# Nanobody variants against a DUF6922 domain-containing protein

Target, a DUF6922 domain-containing protein from the Patescibacteria group: MQQKKIPQKLQSVLWSSGVRKLNSERDKNYIIHQILSYGGLDEILWLFEKYGASQIIKTFTTTAFKDYRKARFYFVKNILLNLEDRDMSELLYVKNIPRDIRP

Starting nanobody, numbered sequentially like the target: EVQLLESGGGEVQPGGSLRLSCAASGFPFGDYTMHWYRQAPGKQREWVSTIFPSGLTFYASSVKGRFTISRDNAKNTLYLQMSSLRAEDTAVYYCAKSDVDDDDLGFSMYWGQGTLVTVKP

Computed backbone of the complex, before any changes:
Amino acid sequence: MQQKKIPQKLQSVLWSSGVRKLNSERDKNYIIHQILSYGGLDEILWLFEKYGASQIIKTFTTTAFKDYRKARFYFVKNILLNLEDRDMSELLYVKNIPRDIRP
Amino acid sequence: EVQLLESGGGEVQPGGSLRLSCAASGFPFGDYTMHWYRQAPGKQREWVSTIFPSGLTFYASSVKGRFTISRDNAKNTLYLQMSSLRAEDTAVYYCAKSDVDDDDLGFSMYWGQGTLVTVKP
């Protein structure tokens, strides 16, 4: 994230009916996982500015969310969050169908 | 309160090197993404580099390969190692932290006072 507001960019990753319906504390586990799984660099920057690394790591490691593509899960775990040595079950996070979205 | 204090600026010849430092306080530094920005005379402030808590880094194309952002979370300090300096790198360099309000999708930027880097002809 550079330095500007990006409310519209969050809508493309948060597919609820509008970002104004989300509450950042009430919905934080959903918001964190959705952006970790699908967000681009700008959304990931917003996520870190909003929650900080400690909360993001807590949600990622303690509240599994089975919606990640395999490559994305390992990018998030090992590169973005630096958790390479943490024992985590891929089966709790990686979905069998690629994120390519056409359910 | 967030405080950011840059240092390390000065005059340098083209091709030279400088290391900028930013002492940070008032927030849990190791949890947050940190940035360098710069503002040349008569220009708008421009993004230079960003570093994540994990150490993942990003650079503006104009500085990639010449500048290295780093952090020491134990010392609450952000660094910018600049090398192969050019006249167009002359600017005031700012350490920056952004923050987002719960009810506001925009950013609040916290800046230091800046440190001047002058690359002499």

All structures and mutation effects here come from computational prediction, and none has been measured.

## Contacts across the three CDRs

The first variant combines the binder mutations Y32H in CDR1 and S54I in CDR2. Y32 rests against target G52, and binder S54 hydrogen-bonds to the backbone of target I79 and L80. The modelled interface deteriorates sharply, leaving the starting design as the incumbent. The variant has no reliable placement. Isoleucine lacks serine's hydroxyl, a plausible cause, though Y32H may share the blame.

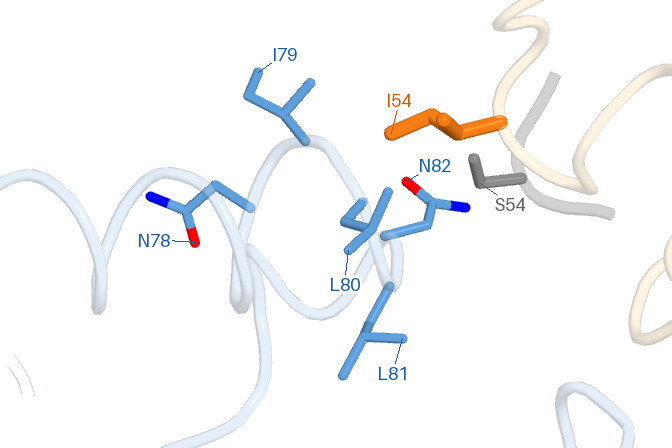
S54I beside target I79, L80 and N82, with the old side chain gray, the new one orange and target residues blue. These views use one predicted model apiece and draw its polar contacts as dashes; some don't hold up in repeat predictions, and the text doesn't count them.

D31A and D102E alter two binder aspartates. D31 lies against target G52 and hydrogen-bonds with target A53 and S54, while D102 forms a salt bridge with target K50. The pair is predicted to diminish binding, and the pose becomes uncertain. Alanine cannot make side-chain hydrogen bonds, and the longer glutamate may misplace its charge.

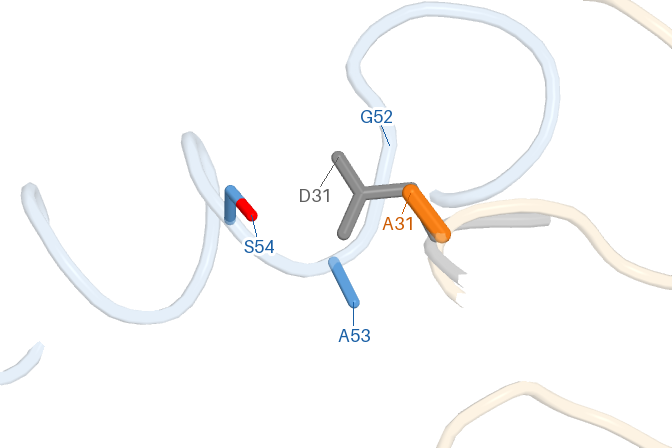
D31A near target G52, A53 and S54, with the variant laid onto the incumbent's pose.

F52L comes with F107Y. Binder F52 covers a hydrophobic patch of target L41, I44, L45, F48 and L80, and F107 leans on target W46. Predicted binding diminishes greatly, with no dependable pose to inspect. Leucine may cover too little of the patch, or tyrosine's hydroxyl may fit poorly.

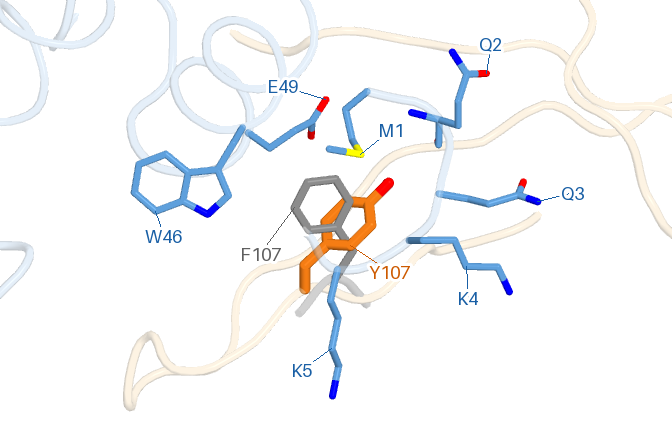
F107Y near target K4, W46 and E49, with the variant laid onto the incumbent's pose.

## The helix around target E49

T33L and F107L place leucines in CDR1 and CDR3. T33 only grazes target L45, F48 and E49, while F107 contacts target W46. The modelled interface improves, and this variant becomes the incumbent. L33 settles against the residues threonine grazed, L107 meets target E49, and binder F52 loses target L41. Fuller nonpolar packing at 33 is a likely contributor, although the two mutations are not separated here.

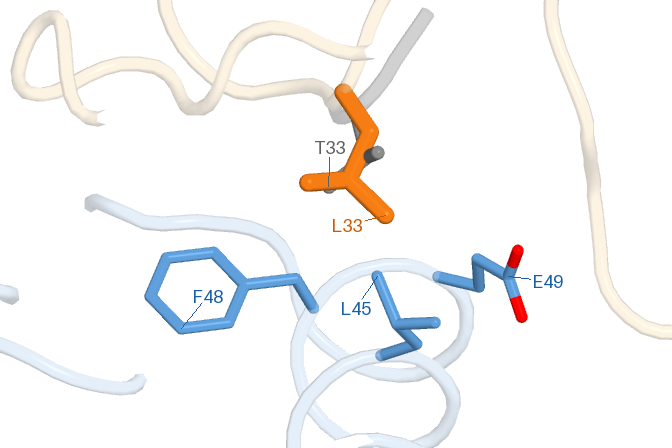
T33L against target L45, F48 and E49.

V100P and L107Y both change CDR3, where V100 touches target E49 and K50 and L107 touches target E49. Together they are predicted to diminish binding, and neither is kept. P100 retains only target K50 and Y107 has no consistent partner, although binder D104 gains target P7. Both mutated positions lose target E49, which may explain the decline.

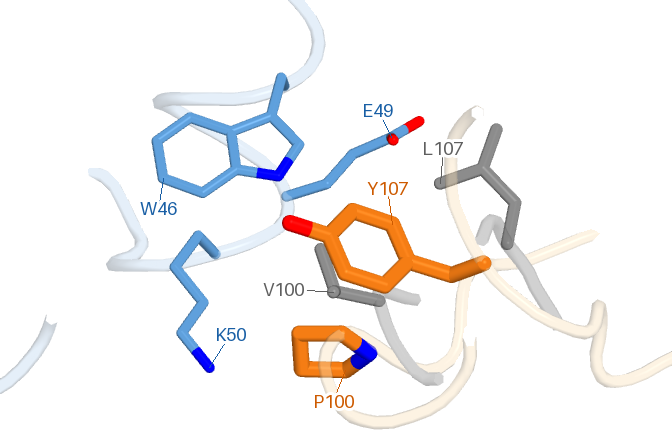
V100P and L107Y beside target W46, E49 and K50.

S98A removes a binder hydroxyl that hydrogen-bonds to target E49. The mutation is predicted to boost binding and joins the incumbent. A98 stays against that glutamate, the hydrogen bond to it from binder H35 reappears as in the starting design, and the backbone of binder L105 gains a hydrogen bond to target W46. Removing the hydroxyl may let the neighbouring polar groups pair more favorably.

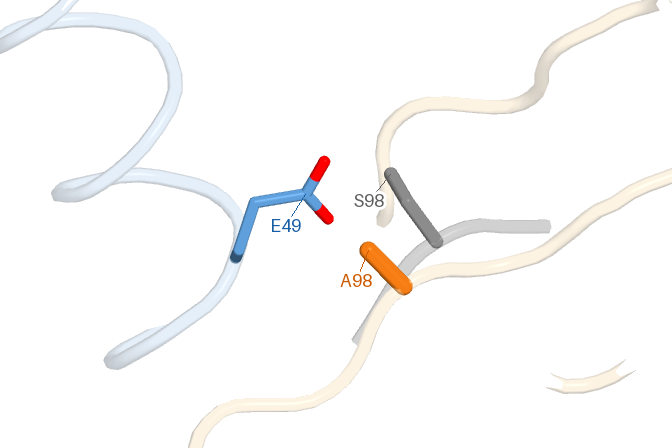
S98A next to target E49.

## CDR3 and target K50

D102I replaces the binder aspartate that pairs with target K50. The modelled interface deteriorates, so D102 stays. Isoleucine touches target K5, I6 and K50, but among lysines these nonpolar contacts apparently do not repay the lost salt bridge.

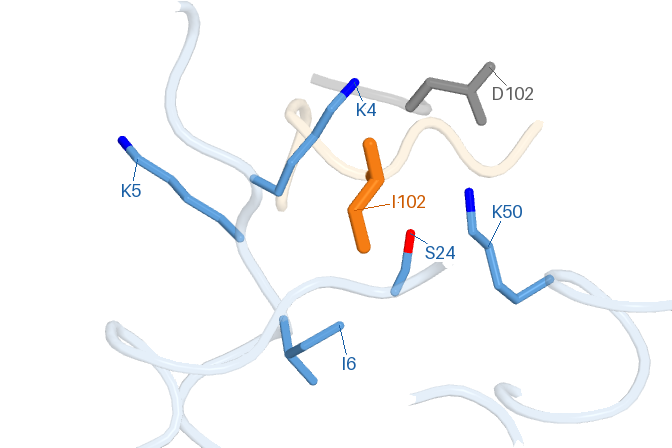
D102I among target K5, I6, S24 and K50.

V100L and D102W enlarge two nearby side chains. V100 now sits against target W46, E49 and K50, and D102 makes its salt bridge. This variant is predicted to diminish binding substantially. L100 keeps valine's partners and W102 reaches target S24, W46 and K50, but the salt bridge disappears, as does binder L105's backbone hydrogen bond. Lost charge pairing and crowding of the loop may both contribute.

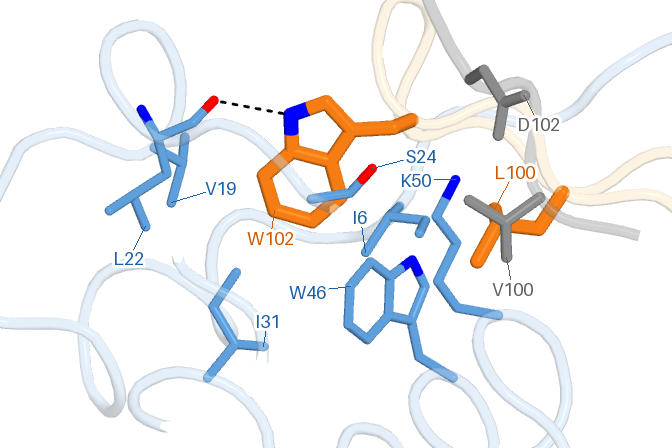
D102W and V100L near target S24, W46 and K50, with the old binder laid onto the new pose.

## The hydrophobic patch around target F48

F52I is paired with L105K. Binder F52 contacts target I44, L45, F48 and L80, while L105 nestles among target I6, S24, W46 and K50. The modelled interface deteriorates severely. I52 reaches only target F48 and L80, K105 merely brushes target K5 and P7, and binder D102 loses its salt bridge. Packing thins at both sites, and the target's lysines may repel the new positive charge.

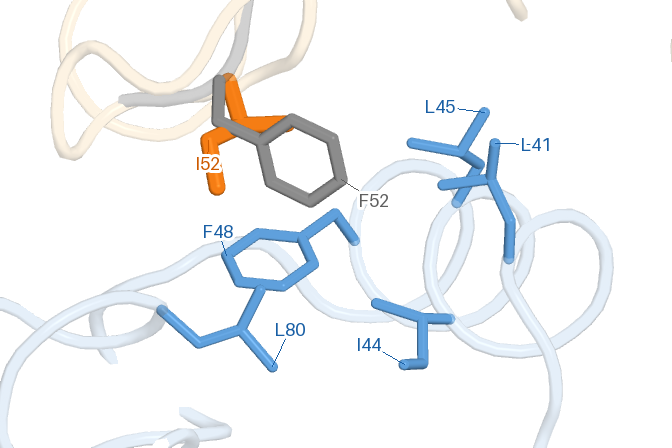
F52I facing target L41, I44, L45, F48 and L80.

P53K changes a CDR2 proline that lies against target F48 and A53. Predicted binding diminishes steeply, and the nanobody cannot be placed with confidence. A long, charged side chain probably suits this nonpolar spot poorly, and the loop may also need proline's rigidity.

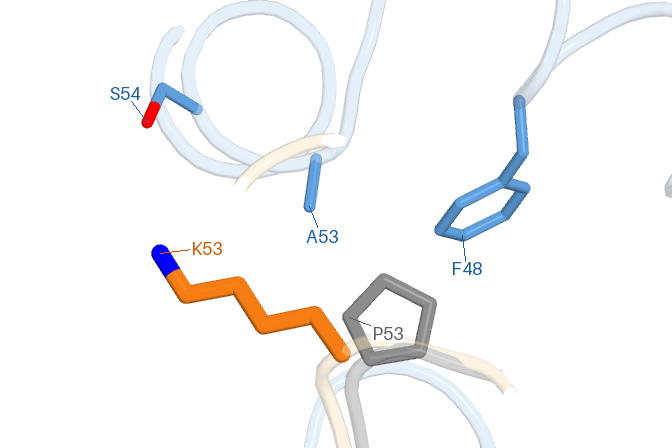
P53K beside target F48, A53 and S54.

L33V shortens the binder side chain touching target L45, F48 and E49. The modelled interface is essentially unchanged in quality, and the incumbent keeps leucine. Valine holds target L45 and F48 but gives up E49, and binder L105 loses its backbone hydrogen bond. Contact with the two hydrophobic residues may be what matters most at 33.

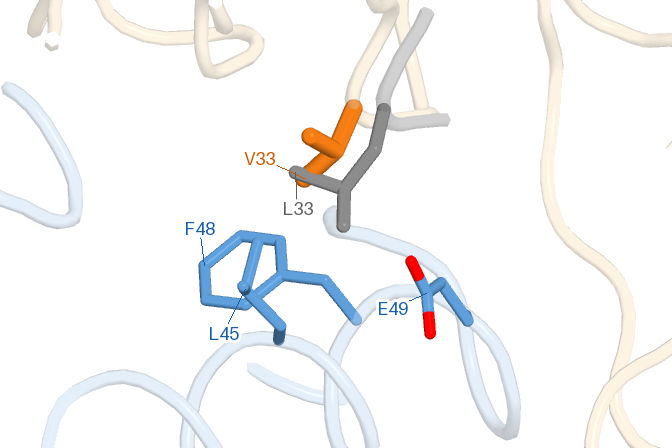
L33V against target L45, F48 and E49.

Y32Q and F52M replace two binder rings, one on target G52 and the other on target I44, L45, F48 and L80. The combination is predicted to diminish binding greatly. Q32 has no lasting contact, and M52 keeps only target L45 and F48. The pose shifts, bringing binder D31 against target G52 and A53 and binder F58 against target L45. These gains apparently cannot replace the aromatic packing.

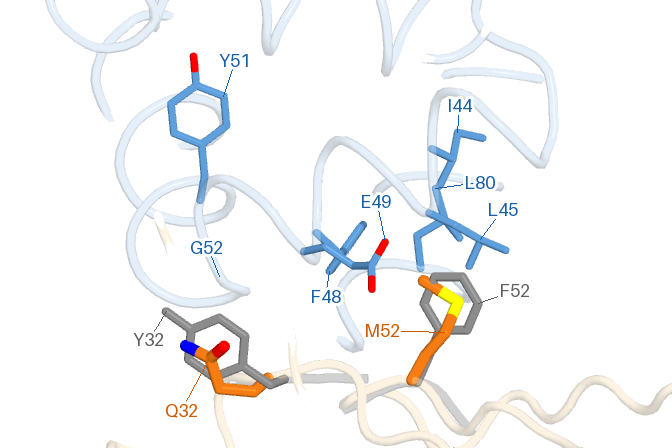
F52M and Y32Q near target I44, L45, F48, G52 and L80.

## Polar positions in CDR2 and CDR3

S54N and D104Q change binder residues that engage the target's main chain. Binder S54 hydrogen-bonds to target I79 and L80, and D104 pairs backbone to backbone with target I6. The modelled interface deteriorates markedly. N54 preserves serine's bonds, but Q104 has no stable contact and binder V100 loses target E49. The contacts suggest a disturbed CDR3, without ruling out a cost from asparagine.

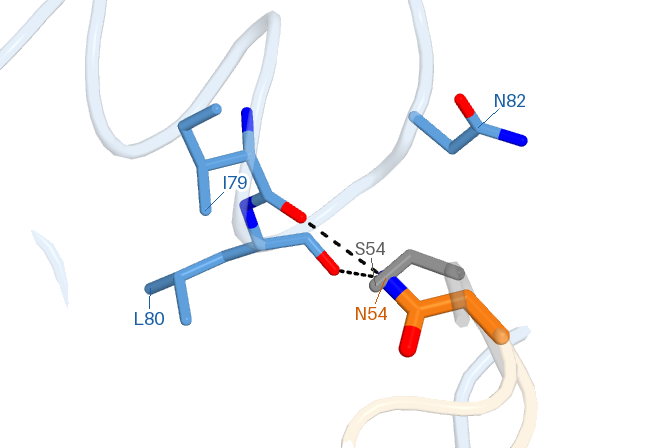
S54N beside target I79, L80 and N82.

S108Y puts a large ring at a binder position with no regular target partner. Predicted binding stays about level, and serine is retained. Tyrosine finds no steady partner either, suggesting that this position contributes little to the interface.

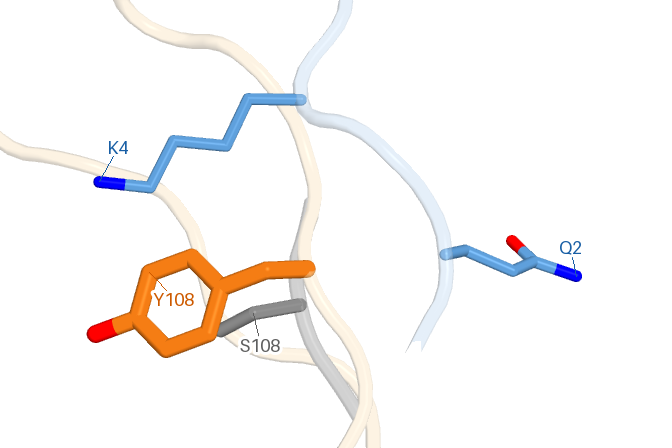
S108Y with target Q2 and K4.

## CDR1 and CDR2 beside target F48

L33H introduces a polar ring where binder L33 meets target L45, F48 and E49. The modelled interface deteriorates drastically, and no trustworthy pose emerges. Since valine is tolerated, histidine's polarity or flat shape is the likely problem against this largely nonpolar surface.

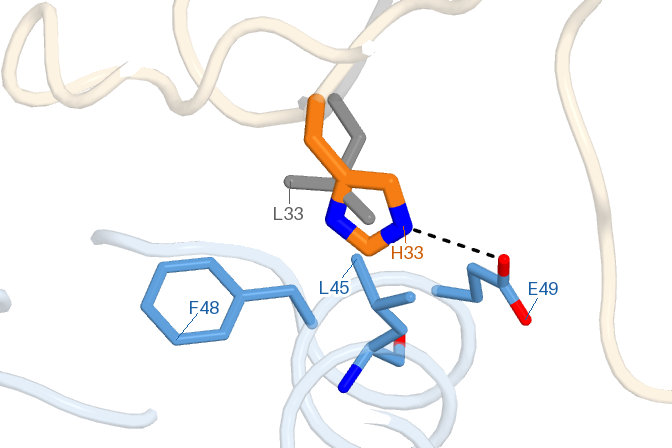
L33H near target L45, F48 and E49.

P53I exchanges the binder proline on target F48 and A53 for a branched hydrophobic residue. It is predicted to diminish binding strongly. Isoleucine keeps target A53 but loses F48. With lysine also faring badly, proline's compact ring or backbone constraint seems to matter beyond hydrophobicity alone.

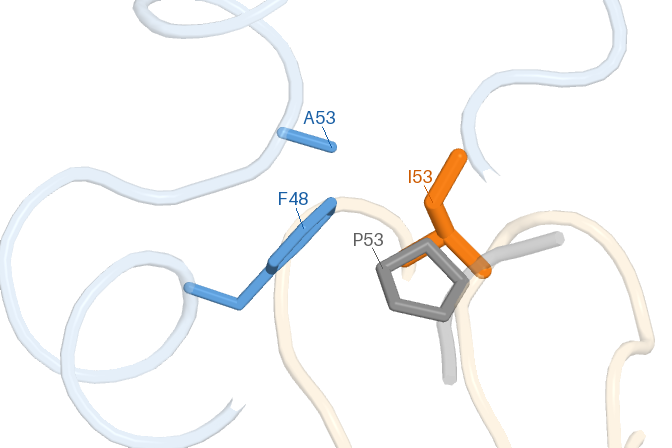
P53I next to target F48 and A53.

## The whole interface

The best design carries T33L, S98A and F107L. Its modelled interface improves greatly on the start and is predicted with moderate confidence.

Its sequence: EVQLLESGGGEVQPGGSLRLSCAASGFPFGDYLMHWYRQAPGKQREWVSTIFPSGLTFYASSVKGRFTISRDNAKNTLYLQMSSLRAEDTAVYYCAKADVDDDDLGLSMYWGQGTLVTVKP

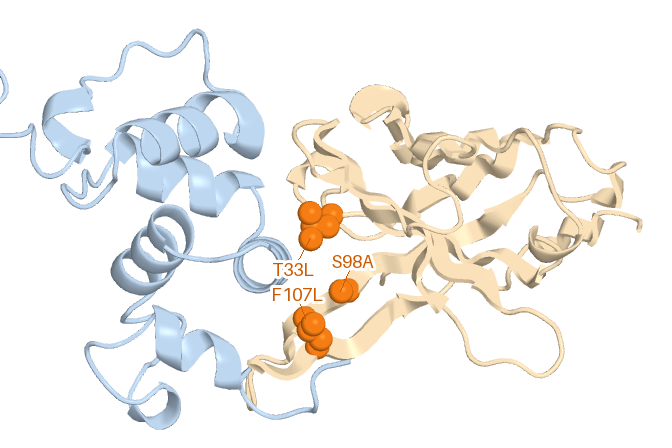
The final complex, with the target pale blue, the binder pale orange and the side chains changed by T33L, S98A and F107L as orange spheres.

The predictions favor a binder that covers the hydrophobic surface around target L45, F48 and L80 with leucine or valine at 33, proline at 53 and probably phenylalanine at 52, though that residue is never mutated alone. Around this patch, binder D31 and S54 supply hydrogen bonds to the target's backbone, and Y32 covers target G52.

Near target E49, they favor alanine over serine at binder position 98, with H35 providing the hydrogen bond. Target K50 is best matched by the negative charge of binder D102, while the aliphatic binder residues V100, L105 and L107 gather around target W46.

The predictions argue against histidine at 33, replacing P53, and trading the salt bridge for hydrophobic bulk. Paired mutations also caution against losing the ring at 52 or adding positive charge at 105. Touching more target residues does not by itself boost predicted binding, as the side chain's shape and charge must also suit its site.